# A nanobody interface with a Bradyrhizobium DUF6894 protein

Target, a DUF6894 domain-containing protein from Bradyrhizobium: MPIFYFDLRDGDAISVDEVGMRLPGLAPARDLAMQVLNSFATQAEGNPQKSYLCEMIIEVRDEKGNVSEVTRRRPTRH

Starting nanobody: EVQLVESGGGLVQPGGSLRLSCAASGFTFGSNDFIHWVRRAPGKGEELVARILLDLGSTYYADSVKGRFTISADISKNTAYLQMNSLRVEDTAVYYCARGRFEISGRTLKFEAEHWGQGTLVTVSS

Co-folded model of the target and the binder:
Amino acid sequence: MPIFYFDLRDGDAISVDEVGMRLPGLAPARDLAMQVLNSFATQAEGNPQKSYLCEMIIEVRDEKGNVSEVTRRRPTRH
Amino acid sequence: EVQLVESGGGLVQPGGSLRLSCAASGFTFGSNDFIHWVRRAPGKGEELVARILLDLGSTYYADSVKGRFTISADISKNTAYLQMNSLRVEDTAVYYCARGRFEISGRTLKFEAEHWGQGTLVTVSS
């Protein structure tokens, strides 16, 4: 199975995932990222000091360096 | 000692049903855990079949099993399940349970290395 990396972006800061996870494709990787972001939102609802978790974005990166952004908000378009 | 043990595999006719179990020992399932079922058919690669994230109970299913398979977990029994209905010959595979965990500390997200079971064989044949 290919490896996907889950980089966490908080505004200008990024936390790079150096471990990764083996998943059979981009769709299940993006879905895992969304499930994690939904968990962050639930944690924030129970604790206002964690409200910053609602603004985070996960960048799903494959072994070739291609990046797919996952966010709870609608993507901004051009 | 961390251990995952799958059970409930066997021989079944097409259209039949099986329930797989994944019992954990050496750790307790928690809200930051996720459980997946992965299958490997003979001569084929691995396929993620289903996943459940334990904090919200949200699920993911491969298109090949949607509407037929249901993943669930019983935290009080430290066990995850895969209910497989309307089984087809192409569902024949060794089914593996895996547990992953994620953590957030400040602004850092980390995944822990996965723990895998030894697998249970499902054979769908007339």

The site combined a helical face of the target, from P28 to T42, with strand residues including F6, L8 and D10, a loop around M21 and a patch near Y52. The nanobody's CDR2 lay along the helix, while CDR3 reached across to the strands. Residues are numbered sequentially along each chain, without an antibody scheme. All structures and binding changes here were computed, and none was measured.

## CDR3 near target Y52, and CDR2 along the helix

The first mutant, G106->W in CDR3, left predicted binding essentially unchanged. The glycine backbone had hydrogen-bonded to target Y52, whereas tryptophan only grazed that residue, so the bond seemed dispensable. The starting design remained the running best.

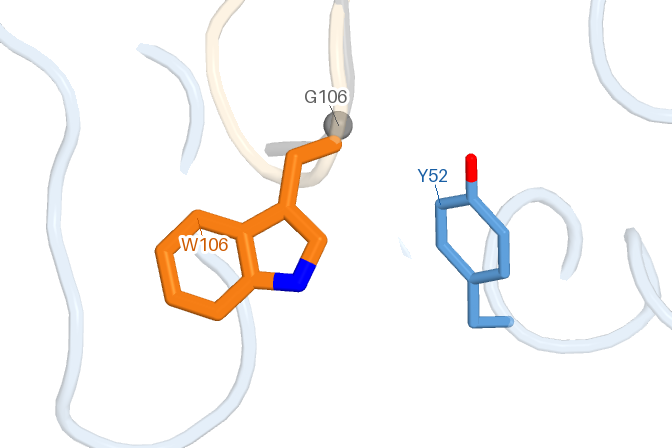
G106->W is shown beside target Y52, with the old side chain in gray, the new one in orange and target residues in blue. Throughout, dashed lines are the polar contacts of just the one model drawn; a bond that most other predictions lack is treated as absent in the text.

Combining R51->S, F102->E and G106->L greatly reduced predicted binding. In CDR2, R51 had formed a salt bridge with target D31, rested on L32, and hydrogen-bonded to Q35 and the P28 backbone. In CDR3, F102 had covered target V36 and S39. Serine lacks arginine's reach and glutamate suits a nonpolar surface poorly, but the mutant had no reliable pose, and the effects could not be separated.

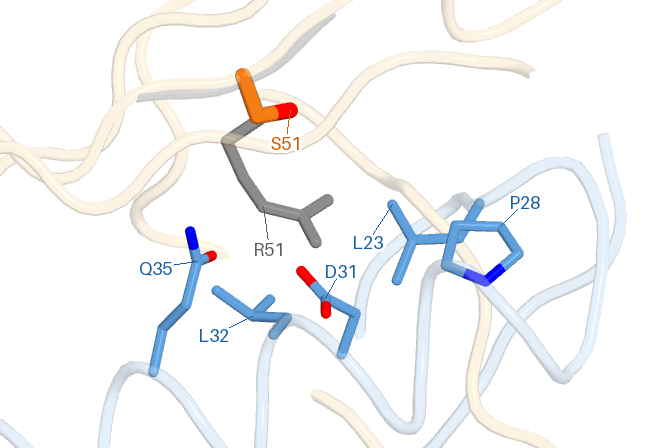
R51->S is laid onto the earlier design's pose, near target P28, D31, L32 and Q35.

With G106->M alone, predicted binding stayed about the same. The backbone bond to target Y52 disappeared and methionine found no lasting partner, again suggesting that a large side chain here added little.

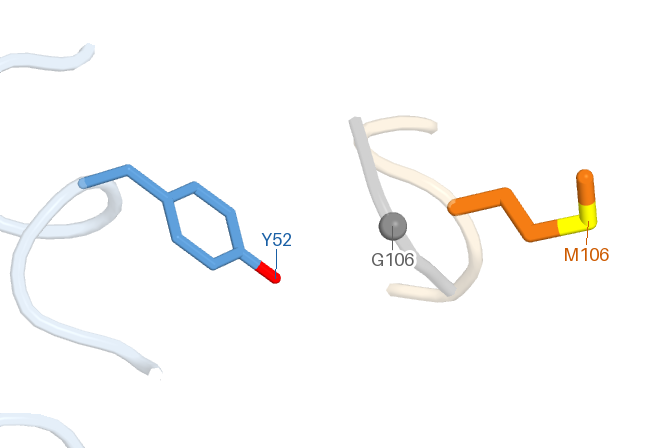
G106->M is shown beside target Y52.

The mutant carrying R51->H, F102->N and I104->V was predicted to destabilize the complex. Besides altering both helix contacts, it shortened a CDR3 residue that had leaned on target F40 and L53. Smaller side chains may have left these surfaces poorly covered, although the new geometry was uncertain.

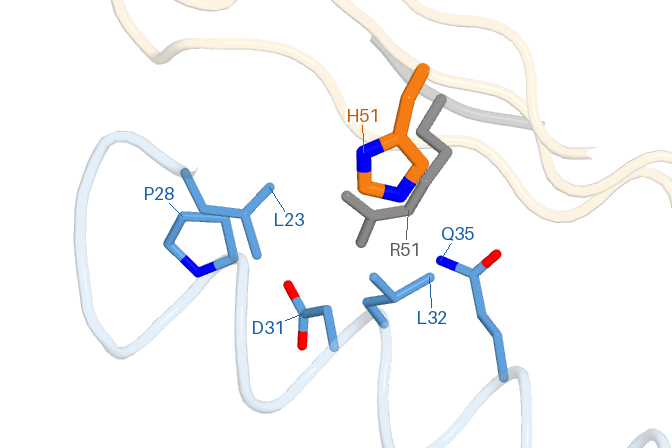
R51->H is shown with target P28, D31, L32 and Q35.

T59->H in CDR2 made no appreciable difference to predicted binding. Both residues merely brushed target Q35. Binder S58 lost its hydrogen bonds to Q35 while binder E114 gained one to the backbone of target R22, changes that may have offset each other.

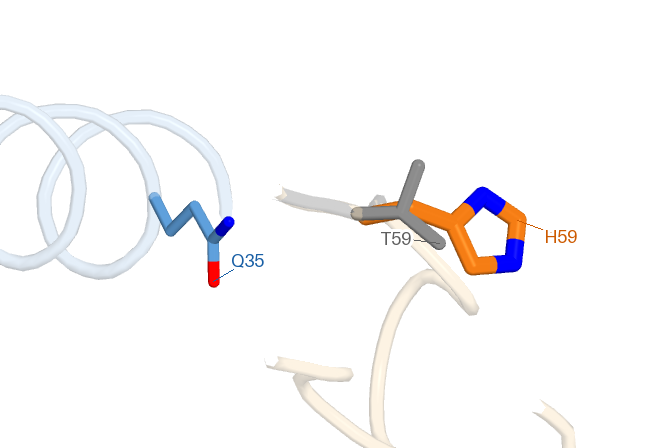
T59->H is shown next to target Q35.

## CDR3 across the strands and the helix

L109->K sharply reduced predicted binding. This CDR3 leucine had sat against L8 on a target strand, and with lysine the nanobody could not be placed reliably. Because the replacement came alone, it suggested that this nonpolar contact tolerated a charge badly.

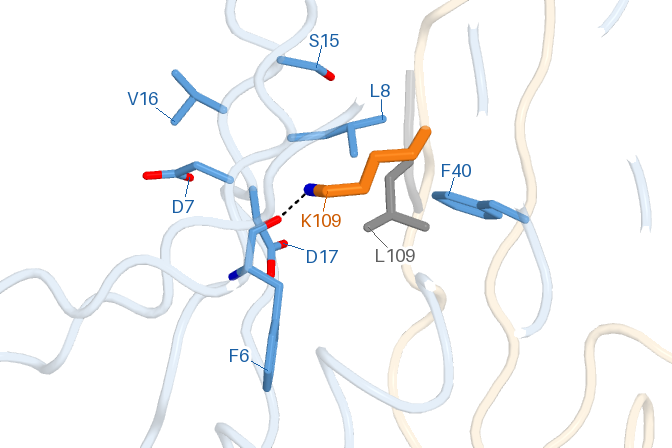
L109->K is shown among target F6, L8, S15, D17 and F40.

Predicted binding was also reduced by F34->V, R51->H and R107->Y together. In CDR1, F34 had touched target M21 and L32, while R107 in CDR3 had paired with target D10 and lain against Y52 and M56. Removing the arginines that paired with target D10 and D31 was a plausible cost, but there was no trustworthy pose to support it.

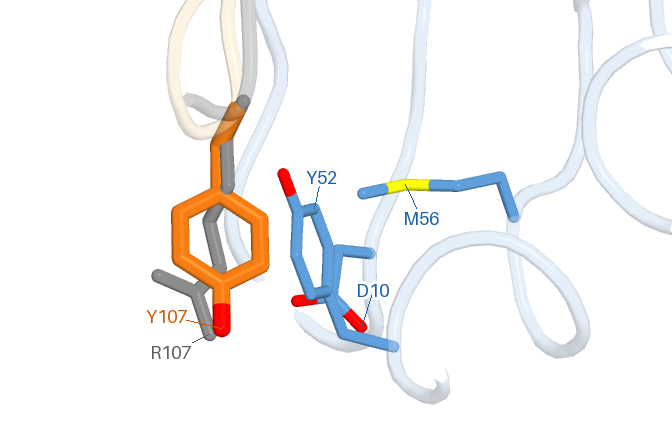
R107->Y is shown with target D10, Y52 and M56.

The combination of L56->G, G100->T and F102->V was predicted to destabilize the complex. Binder L56 in CDR2 had contacted target N38 and T42, close to where F102 met the helix, while G100 in CDR3 had no stable partner. Trimming both hydrophobic side chains perhaps uncovered the helix, though the mutant's placement was unresolved.

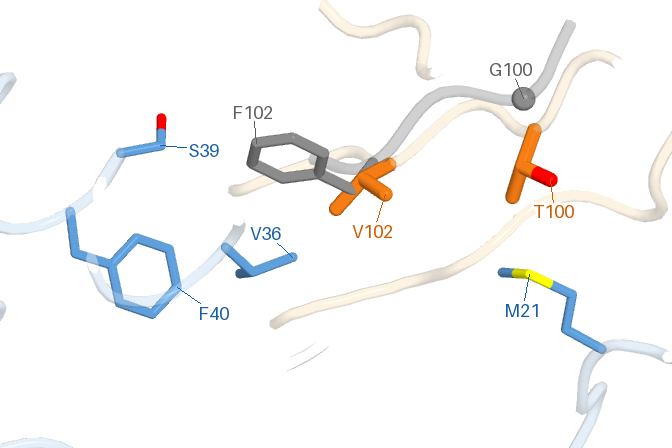
F102->V and G100->T are shown with target M21, V36, S39 and F40.

With R51->K, T59->I and L109->D, predicted binding was greatly reduced. No dependable pose emerged. Aspartate put a charge where leucine had met target L8, echoing the lysine at 109, but disturbing binder R51's bonds to the helix could also have contributed.

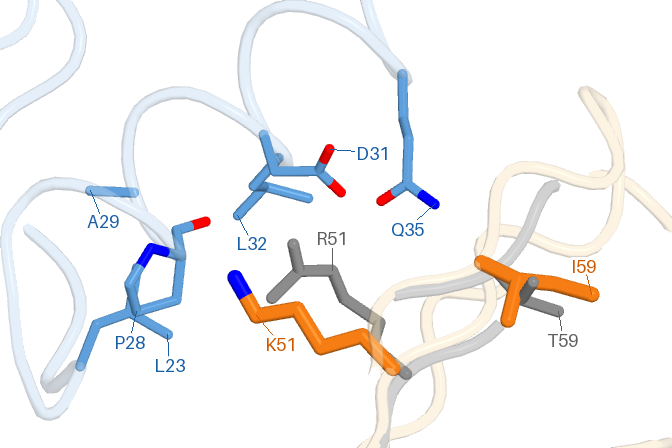
R51->K and T59->I are laid onto the earlier design's pose, near target P28, D31, L32 and Q35.

G100->T, I104->L and A113->P, all in CDR3, improved predicted binding, and this mutant became the running best. Threonine reached target M21, leucine kept the contacts with F40 and L53, and proline, which made no steady contact, may have stiffened the loop. Binder F34 shifted from target M21 toward Q35 and V36, and binder L109 gained a backbone hydrogen bond to target S15. Binder G106 lost its bond to target Y52, and E114 its packing against M21. No single replacement could be credited, and all three were carried forward.

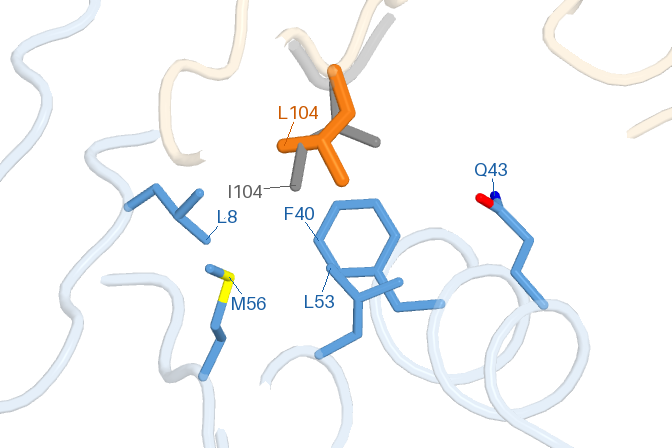
I104->L is shown among target L8, F40, Q43, L53 and M56.

## Around target L32

On that background, F111->I in CDR3 reduced predicted binding. Phenylalanine had spanned target F6, M21 and L32. Isoleucine kept F6 and M21 and touched D17 but lost L32, suggesting that the ring helped bridge strand and helix.

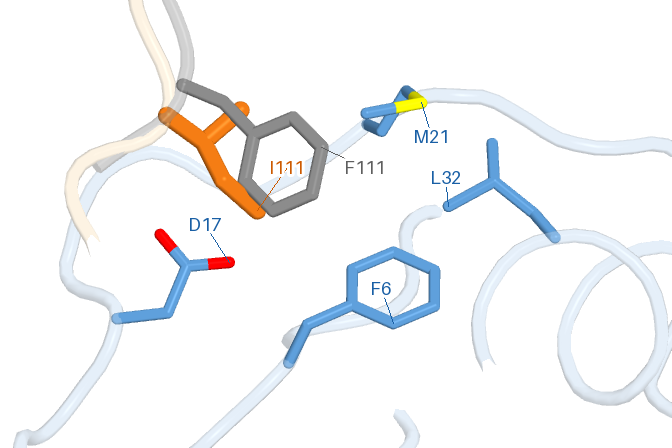
F111->I is shown with target F6, D17, M21 and L32.

Together, T100->V, R107->F and F111->Y were predicted to destabilize the complex. Valine still met target M21. Phenylalanine at 107 added packing on target A13 and I14 but gave up the D10 salt bridge. Tyrosine at 111 retained only target M21, perhaps because its hydroxyl fitted the nonpolar patch poorly. Hydrogen bonds to target S15 and R22 also went, leaving several possible causes.

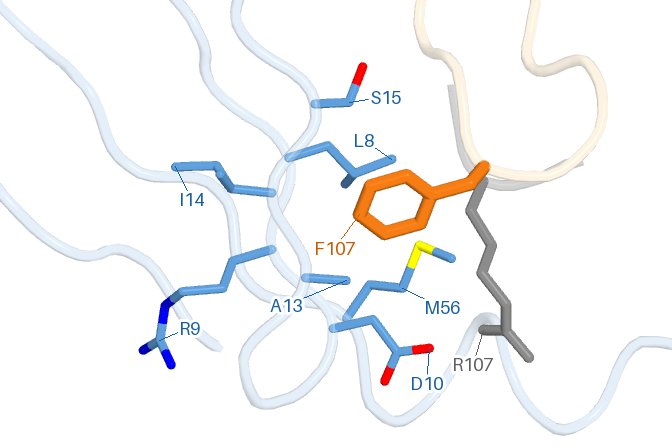
R107->F is shown near target D10, A13, I14 and M56.

The single replacement R51->M reduced predicted binding. Methionine preserved the contact with target L32 but not arginine's hydrogen bonds to Q35 and the P28 backbone, and binder S58 also lost its bonds to Q35. A new salt bridge from framework E46 to target R22 apparently did not compensate.

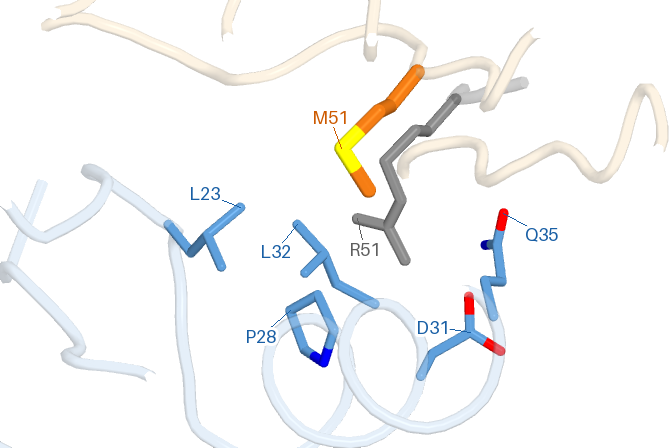
R51->M is shown with target P28, D31, L32 and Q35.

F34->W, T100->P and F111->L were predicted to destabilize the complex severely. The original residues had jointly covered target F6, M21, L32, Q35 and V36. A bulkier ring, a constrained backbone and a smaller side chain could each have upset that fit, but the pose was too uncertain to tell.

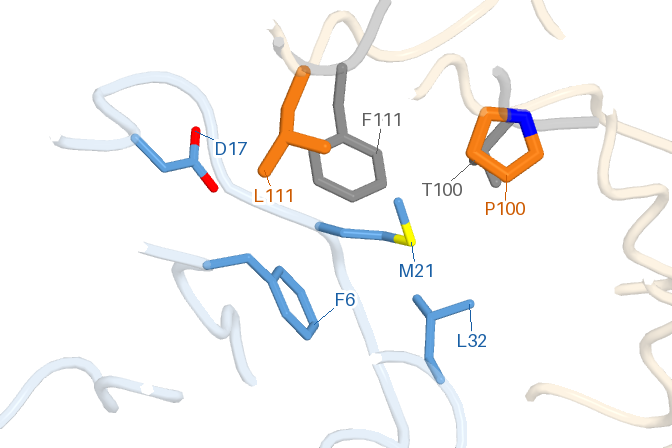
F111->L and T100->P are shown with target F6, D17, M21 and L32.

With R51->K alone, predicted binding was reduced. Lysine touched target L32 and formed a salt bridge with D31, yet the hydrogen bonds to P28 and Q35 vanished, as did those from binder S58. Positive charge therefore seemed insufficient without arginine's branched set of hydrogen-bond donors.

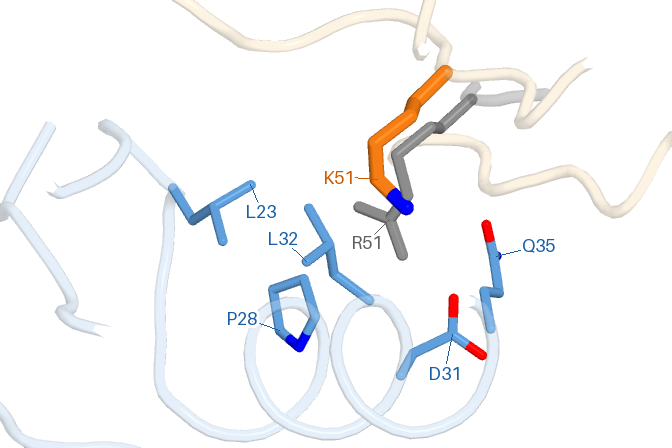
R51->K is shown beside target P28, D31, L32 and Q35.

## The target loop at M21 and R22

E114->Q in CDR3 improved predicted binding and was kept in the running best. Glutamate had formed a salt bridge with target R22 and a hydrogen bond to its backbone. Glutamine kept the backbone bond and packed against both M21 and R22, so close fit may have mattered more than charge. Elsewhere, framework L48 reached target P28, and binder G106 regained its bond to target Y52.

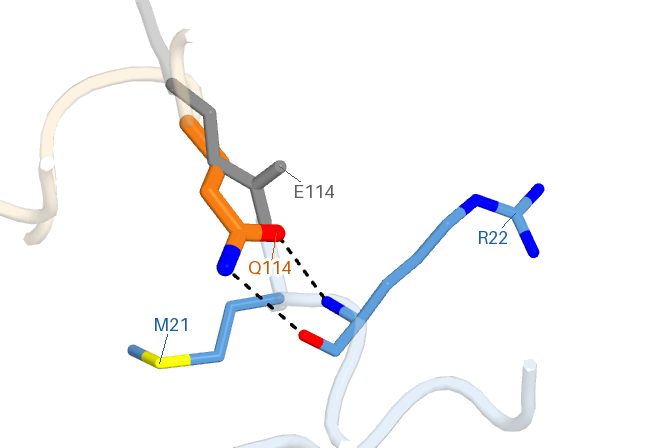
E114->Q is shown with target M21 and R22.

T100->S was predicted to stabilize the complex further and was also retained. Both side chains lay against target M21, so the contacts did not explain why removing a methyl group helped.

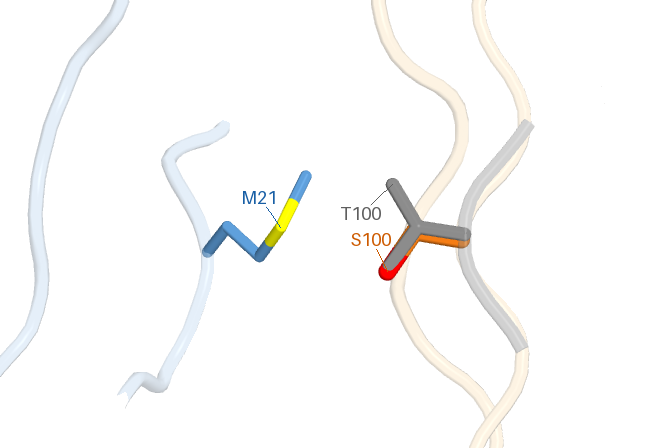
T100->S is shown beside target M21.

## The interface as a whole

The best design overall carried G100->S, I104->L, A113->P and E114->Q, all in CDR3. Its predicted binding was greatly improved over the start, and its interface was modelled with confidence.

Final nanobody: EVQLVESGGGLVQPGGSLRLSCAASGFTFGSNDFIHWVRRAPGKGEELVARILLDLGSTYYADSVKGRFTISADISKNTAYLQMNSLRVEDTAVYYCARSRFELSGRTLKFEPQHWGQGTLVTVSS

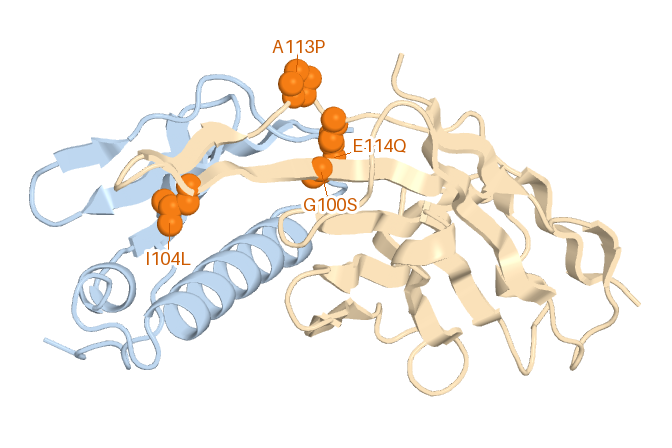
The whole final complex is shown with the target in pale blue, the binder in pale orange and the side chains that differ from the start as orange spheres.

The predictions favored a hydrophobic center with specific polar contacts around it. Single replacements gave the clearest support for binder L109 against target L8, F111 across target F6, M21 and L32, and R51 hydrogen-bonded to the helix. Beside target M21 and R22, they favored a small serine at binder position 100 and a neutral glutamine at 114.

Evidence for the rest came only from combined replacements. It was consistent with keeping binder F34 and F102 on the helix, leucine at 104 against target F40 and L53, proline at 113, and R107 paired with target D10. Binder positions 59 and 106 accepted larger residues without predicted gain. The changes to avoid, by these predictions, were a charge at 109, a smaller aliphatic residue at 111, and any substitute at 51 that kept only arginine's charge or only its packing.